# Mutating a minibinder against bis(5'-adenosyl)-triphosphatase

The target is a eukaryotic bis(5'-adenosyl)-triphosphatase: MYHFGRNIISKSQVFYETLSSYCLVNLKPLVPGHVLIVSKNKTDRVMNLTVEETTDLWLTARKVAEKLEPYYKASAFTFAIQDGKDAGQTVPQVHIHVIPRTPRDIEPNDKVYKMLEDEERKARTLDEMSNEAEELRKLFD

The starting binder is: QVDVDELDDLSDEIKELLLKVAHYQIEGKHPEKEAAAIKRLRELLAESGNKKAEEIIEIAKNQNYQ

Predicted complex (target, then binder):
């Protein structure tokens, strides 16, 4: 069982893990391959992470993006952190959104940031999430 | 109020049922399965002497992540 703020997360939704971070498939992805890199530190602010935790979080996000690029046939990535409630953070635990991008997937491009804050996006099933997590696990050693 | 870290000390059966309740709540399509899982959770938590059963169940019912 993993924790994401007060949410409980099944290991079936986790596809990669380090000492200080874990990687989660998204309940309501903006686009295919929209995943979360979550710090295991319970703090809600990036500035309260140690140097080691901050480094691990971003190196994990970078490694995940390298694997997702060919898998989702992405041409770019949006990485986003909503640090603190006033920046739109709804789950009070540090996490990086990793969003694979393709031409004209979101128009205008800046809408991606609004969609992170205000979404009645359709939730997908646990089976859909578990199947994606299983496929993504195969991309890592 | 229950700290979510206290859930880690619960039995594997209770943890699995909590995750099922969370799943059924998120999907919103399984009212009978959700009710049955909650009933079983109450029984198991009572048998273990846990006095915070309703608070623990409410954590699973209030899943909200983006």
């Amino acid at each position: 069982m993993y924790h994401f703020g007060r949410n409980i997360i099944s290991k079936s939704q986790v596809f990669y893990e380090t000492l200080s971070s874990y990687c989660l498939v998204n309940l309501k992805p903006l686009v295919p391959g929209h995943v979360l890199i979550v710090s295991k530190n319970k703090t809600d602010r990036v500035m309260n992470l140690t140097v080691e935790e901050t480094t691990d979080l971003w190196l994990t996000a970078r490694k995940v993006a390298e694997k997702l690029e060919p898998y989702y046939k992405a041409s770019a990535f949006t990485f986003a952190i909503q640090d603190g409630k006033d920046a739109g953070q709804t789950v009070p635990q540090v996490h990086i959104h990793v969003i694979p991008r393709t031409p004209r997937d979101i128009e205008p491009n800046d809408k991606v940031y609004k969609m992170l804050e205000d979404e009645e996006r359709k939730a997908r099933t646990l089976d859909e999430m578990s199947n994606e997590a299983e496929e993504l696990r195969k991309l890592f050693d | 109020q229950v700290d979510v870290d206290e859930l880690d000390d619960l039995s594997d059966e209770i943890k699995e049922l909590l995750l099922k309740v969370a799943h059924y709540q998120i999907e919103g399509k399984h009212p009978e399965k959700e009710a049955a899982a909650i009933k079983r959770l109450r029984e198991l938590l009572a048998e273990s002497g846990n006095k915070k059963a309703e608070e623990i169940i409410e954590i699973a019912k209030n899943q909200n992540y983006q």

All structures and changes in binding described here are computed predictions, unconfirmed by measurement.

1. Are the binder mutations E27->S, N64->Y and Y65->S tolerated without loss of affinity? No, predicted affinity falls. S27 gives up contact with target T125 and L126. Y64 takes over packing against target F4, N7 and L27, but S65 loses the old tyrosine's contact with target I9 and hydrogen bond to Q13. Moving the ring one position apparently cannot cover these losses.

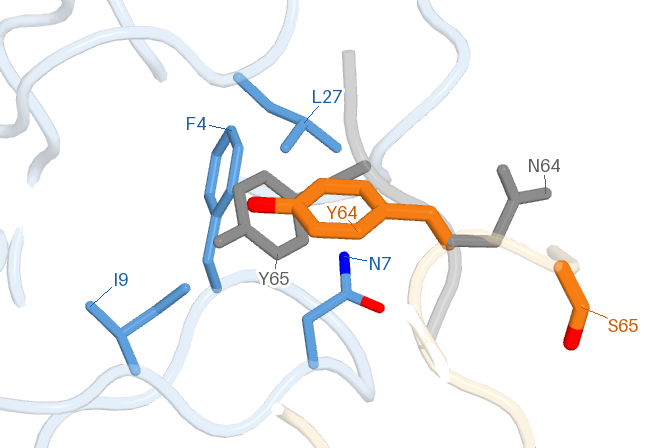
Y65->S and N64->Y near target F4, N7, I9 and L27, with the old binder overlaid on the new pose, old side chains gray, new ones orange and target residues blue. Dashes in these pictures mark polar contacts in a single prediction; a bond that most other predictions lack is treated as absent in the text.

2. Do V2->K, L19->F and I26->F reduce binding? Yes, predicted binding drops sharply. F19 leaves target M1 and reaches Q13 and L126, F26 adds target A123, and K2 loses a backbone hydrogen bond to target R6. The binder shifts, perhaps to fit the larger rings, making some new contacts but breaking N64's bond to target N7.

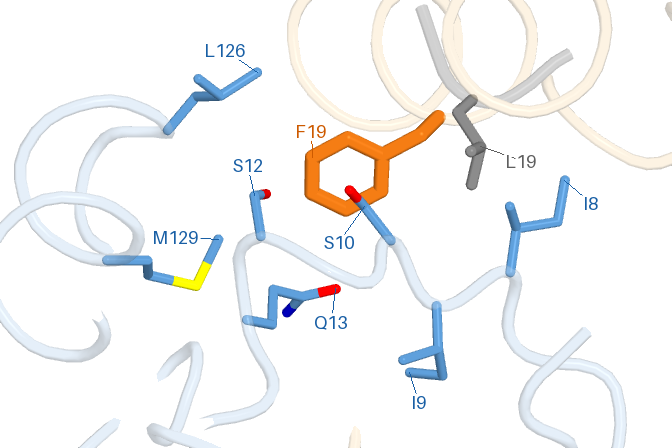
L19->F with target I8, S10, Q13 and L126.

3. What is the net effect of giving the incumbent L19->M, N64->T and Y65->F? A large predicted loss. M19 still packs and T64 keeps the backbone bond to target N7, but F65 retains only target L27. Phenylalanine lacks the hydroxyl needed to hydrogen-bond to target Q13, which may matter, as may binder K29 approaching the like-charged target K122.

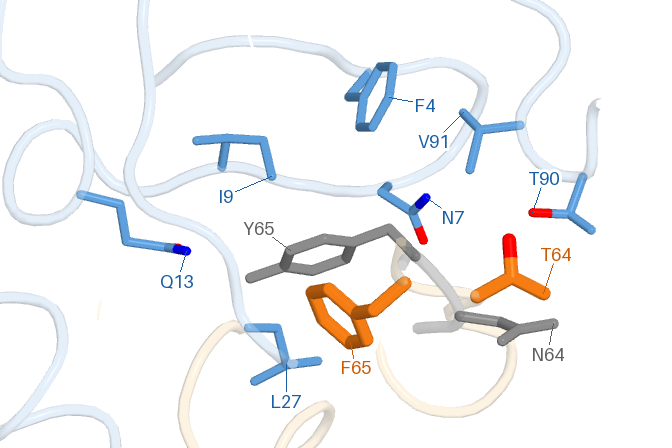
Y65->F and N64->T with target F4, N7, Q13 and L27.

4. Is the combination K15->Q, A22->K and K51->E beneficial, detrimental or neutral? Detrimental, as modelled. Q15 still touches target M1, though binder L19 no longer does. K22 trades packing against target I8 for a hydrogen bond to its backbone, and position 51 has no lasting contact either way. These small changes do not clearly explain the loss.

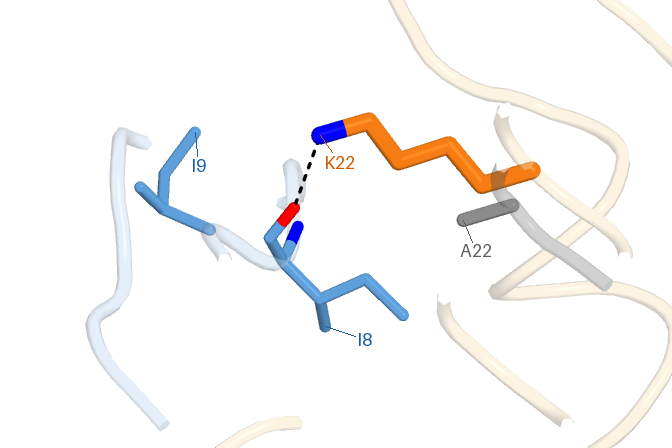
A22->K beside target I8 and I9.

5. Are V4->I, D8->G and Y65->V bad news for binding? Yes, predicted binding suffers badly, and the binder cannot be placed reliably. V4 and D8 originally hold target H3, while Y65 lies against target F4, N7, I9 and L27. Glycine removes a hydrogen-bonding side chain and may loosen the first helix, and valine cannot reproduce tyrosine's bond to target Q13.

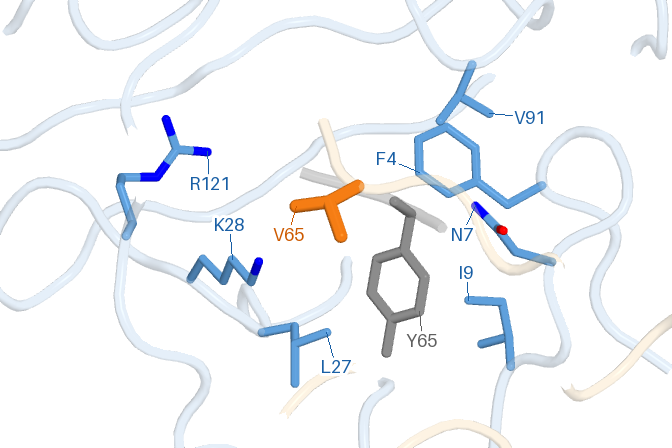
Y65->V with target F4, N7, I9 and L27.

6. Is the variant with D5->Q, L19->M, E27->H and N64->L a gain or a loss? Seemingly a heavy loss, with no dependable binding arrangement predicted. The original residues supply a salt bridge to target K42, packing around target I8, and hydrogen bonds to target L126 and N7. Disturbing so many at once may leave too little support.

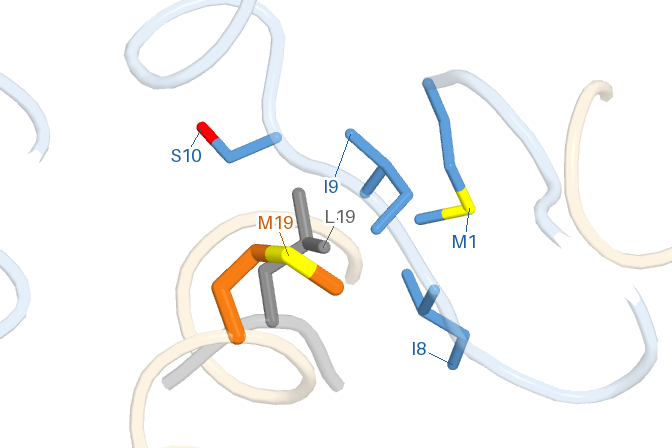
L19->M with target M1, I8, I9 and S10.

7. Can the incumbent take V2->W, D5->S and Q66->W without losing affinity? No, computed affinity declines. W66 turns a loosely held terminus into one that packs against target K28, T90, E119 and R121 and bonds to the L116 backbone. However, the hydrogen bond to target R6 and salt bridge to target K42 disappear. The added bulk apparently does not compensate.

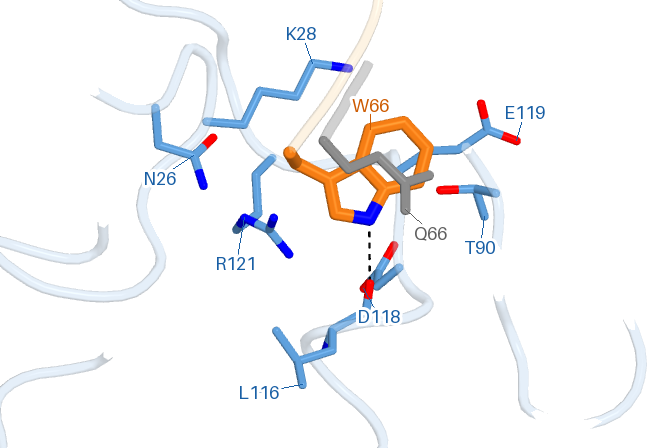
Q66->W among target K28, T90, L116, E119 and R121.

8. Do K15->F, L18->N, L19->I and Y65->F weaken binding? Yes, greatly in the prediction, which leaves the binder's position uncertain. The first three alter the helix face covering target M1 and I8, and F65 again removes the hydrogen-bond partner of target Q13. Either change could be responsible.

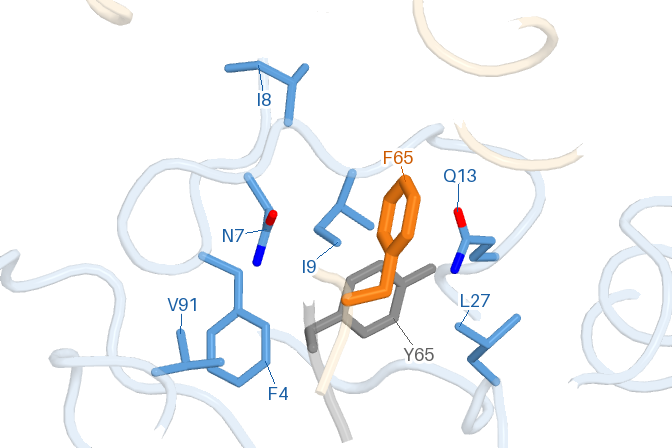
Y65->F with target F4, N7, I9, Q13 and L27.

9. What do A22->K, E32->K, K52->R and Y65->E do to binding overall? They bring a predicted gain, and this variant becomes the incumbent. E65 loses target I9 but keeps the packing against F4, N7 and L27 and the bond to Q13, suggesting that reach and a polar tip matter more than a ring. K22 bonds to the target I8 backbone, while positions 32 and 52 stay off the interface. No mutation can be credited alone.

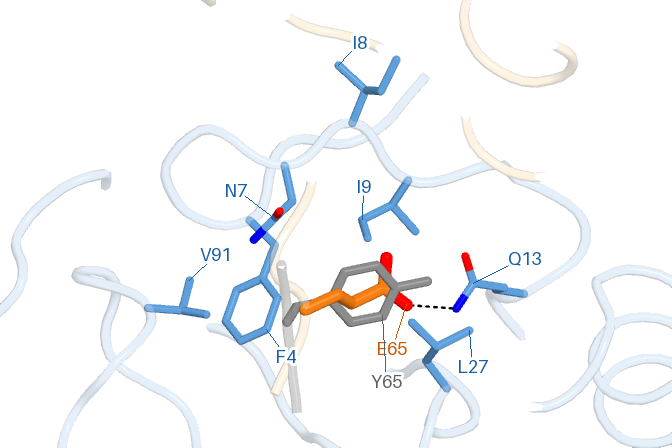
Y65->E with target F4, N7, Q13 and L27.

10. Which label fits D5->A, K15->Q and S48->E: beneficial, detrimental or neutral? Beneficial by prediction, so all three are kept. The contacts do not explain why: A5 loses the salt bridge to target K42, Q15 stays against target M1, and position 48 remains out of contact. With K22 and Q15 both accepted, suspicion for step 4 falls on K51->E, although the backgrounds differ.

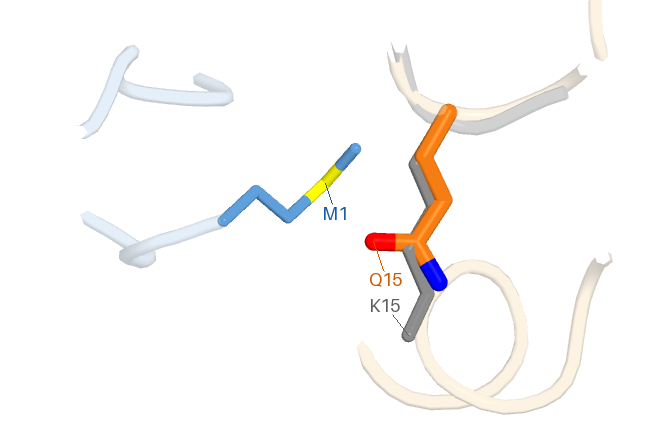
K15->Q beside target M1.

11. Do D8->N, L18->F, E65->A and Q66->L spell trouble? Yes, expected binding falls steeply, and no trustworthy pose emerges. Alanine cannot make E65's hydrogen bond to target Q13, and asparagine may alter D8's bond to target H3. L18 and Q66 only graze the target, so their replacements are harder to judge.

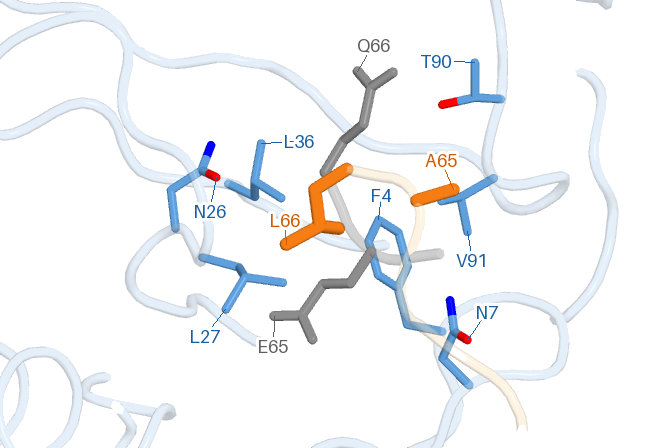
Q66->L and E65->A with target F4, N7, N26, L27 and T90.

12. Would Q25->K, E43->K and Q66->V count as a gain or a loss? Seemingly a gain in modelled binding, and all three join the incumbent. Where Q66 only brushes the surface, V66 forms a backbone-to-backbone hydrogen bond with target L27, and binder N64 gains a bond to target N7. Valine's preference for an extended backbone may help align the tail, though the new lysines could contribute without touching the target.

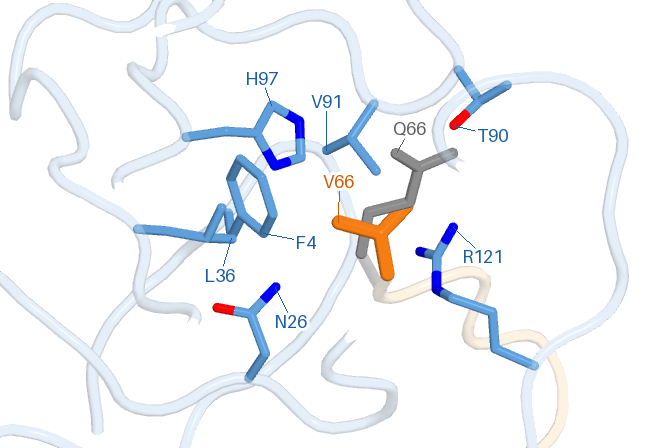
Q66->V among target F4, N26, L36, T90, V91 and H97.

13. Does affinity survive V4->E, D8->H and N64->F? No, much of the predicted affinity is lost. E4 and H8 add contacts with target G5, while F64 swaps hydrogen bonds to target N7 and T90 for packing along R6, N7 and I8. The binder moves, and K22 and E27 lose their bonds to the target backbone. The new contacts seem a poor substitute for that polar network.

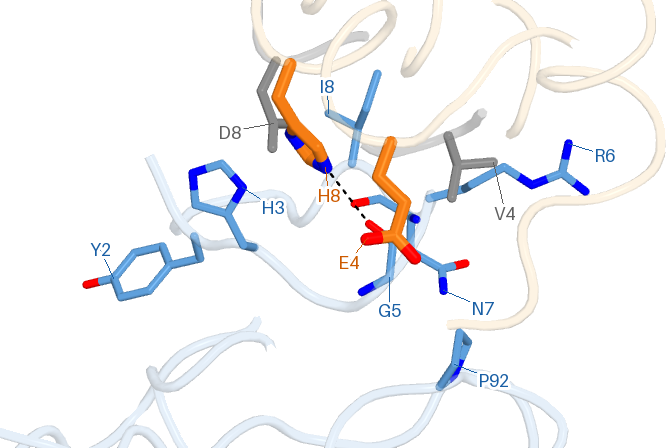
D8->H and V4->E near target H3, G5 and R6, with the old binder overlaid on the new pose.

14. Is binding reduced by L19->T, K22->F and H23->I? Yes, severely as computed, with no convincing placement. Threonine is smaller and more polar than the leucine covering target M1, I8, I9 and S10. Phenylalanine cannot donate lysine's hydrogen bond to target I8, and isoleucine reshapes the contact with target L126. Together they probably undermine the second helix's hold.

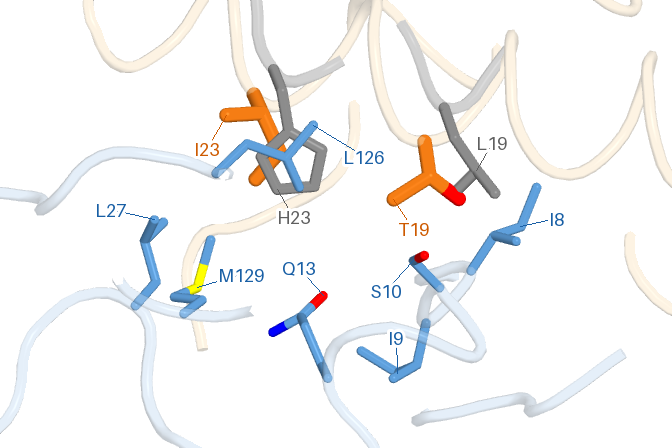
L19->T and H23->I with target I8, I9, S10 and L126.

15. Where do V4->L, L18->Y and N64->Q leave binding on balance? Far lower in the prediction, with the pose unresolved. Each enlarges a side chain, at target R6, I8 and N7 respectively. Glutamine keeps asparagine's amide, but its extra length may misplace the hydrogen bonds to target N7 and T90.

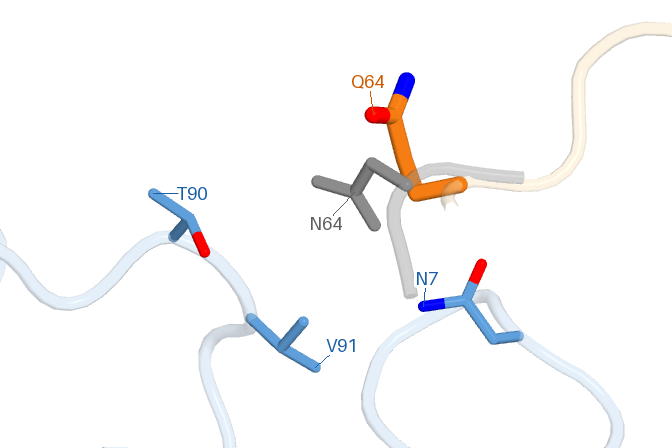
N64->Q with target N7, T90 and V91.

16. Are A5->Y, L19->F, N64->H and E65->D helpful, harmful or neutral? Very harmful to predicted binding. Y5 gains contacts with target H3, G5 and K42, and F19 keeps leucine's partners. H64, however, retains only its backbone bond to target N7, and the shorter D65 leaves target N7, I9 and Q13 for a salt bridge with K28. The tail's lost bonds plausibly outweigh the additions, and binder K29 again nears target K122.

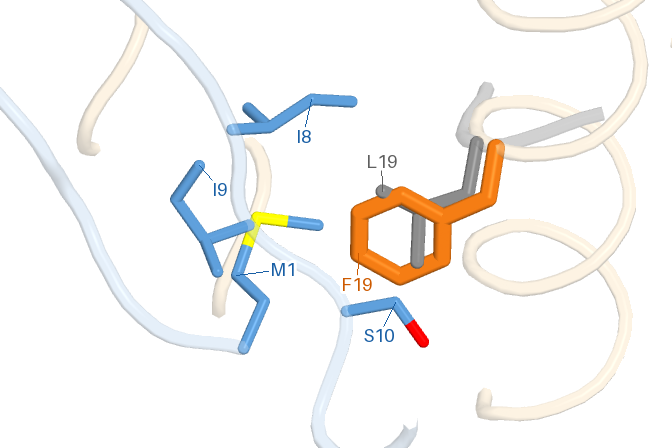
L19->F with target M1, I8, I9 and S10.

17. Is there bad news in Q15->M, L18->Q and N64->R? Yes, modelled binding is far weaker, and the binder's placement is doubtful. In the incumbent, Q15 rests against target M1 and L18 skims target I8. The long, charged arginine may fit poorly where N64 bonds to target N7 and T90, though its effect is not isolated.

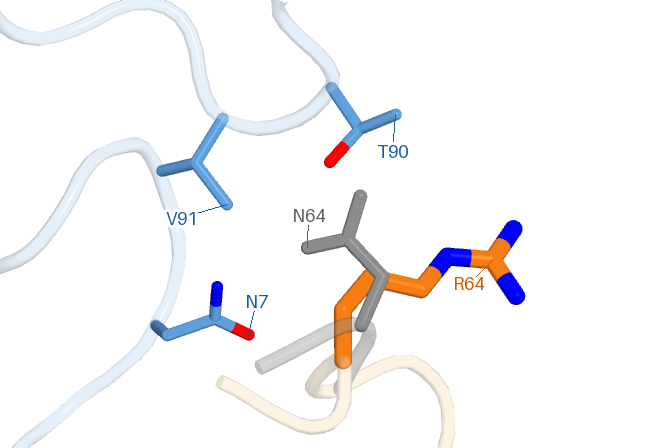
N64->R with target N7, T90 and V91.

18. Do A5->H, Q15->W, H23->I and I26->Q amount to a gain or a loss? Apparently a large loss, with no reliable complex predicted. A5 hardly reaches target H3, but Q15, H23 and I26 pack against target M1, L126 and L27 respectively. Changing bulk, shape and polarity along this helix probably spoils its fit.

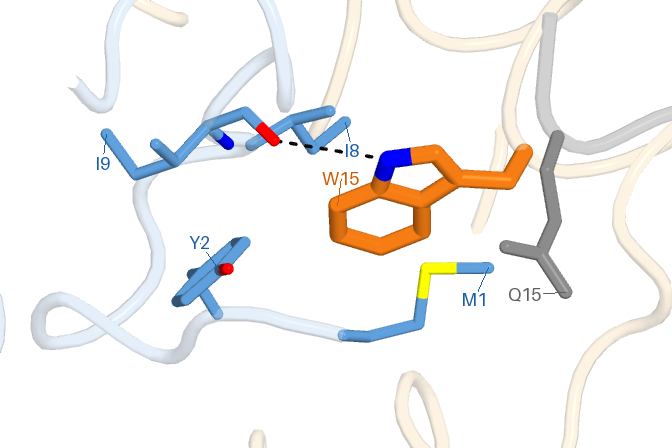
Q15->W with target M1, Y2, I8 and I9.

The best design carries the mutations of steps 9, 10 and 12 and is predicted to bind far better than the start, with a confidently modelled interface: QVDVAELDDLSDEIQELLLKVKHYKIEGKHPKKEAAAIKRLRKLLAEEGNKRAEEIIEIAKNQNEV

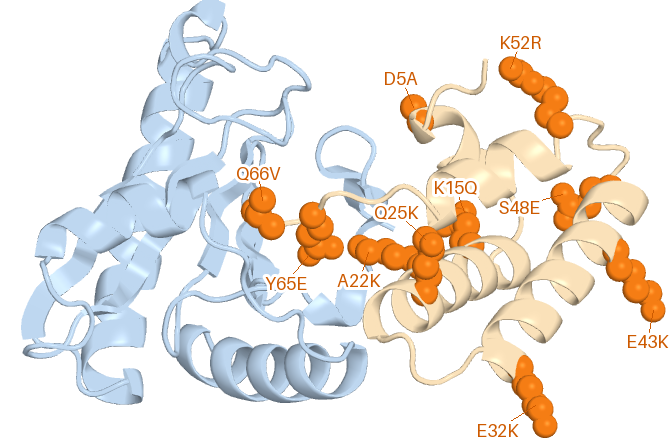
The final complex, with the target pale blue, the binder pale orange and side chains that differ from the start as orange spheres.

The predictions favor a binder tail held by hydrogen bonds. Q63 bonds to the backbone of target R6 and I8, N64 to target N7 and T90, and a compact V66 to the backbone of target L27. Position 65 appears to need enough length to pack and a polar tip that reaches target Q13, as glutamate and tyrosine provide.

On the second helix, they favor leucine at 19 over target M1, I8, I9 and S10, and isoleucine at 26 against target L27. Q15 and H23 add packing, while K22 and E27 offer hydrogen bonds to the target backbone. On the first helix, a small V4 meets target R6 and a polar D8 holds target H3, whereas the salt bridge to target K42 is dispensable.

The predictions argue against replacing binder L18, L19 or N64, putting a short or nonpolar residue at 65, or trading hydrogen bonds for aromatic bulk. Because every step combines mutations, these preferences remain inferences.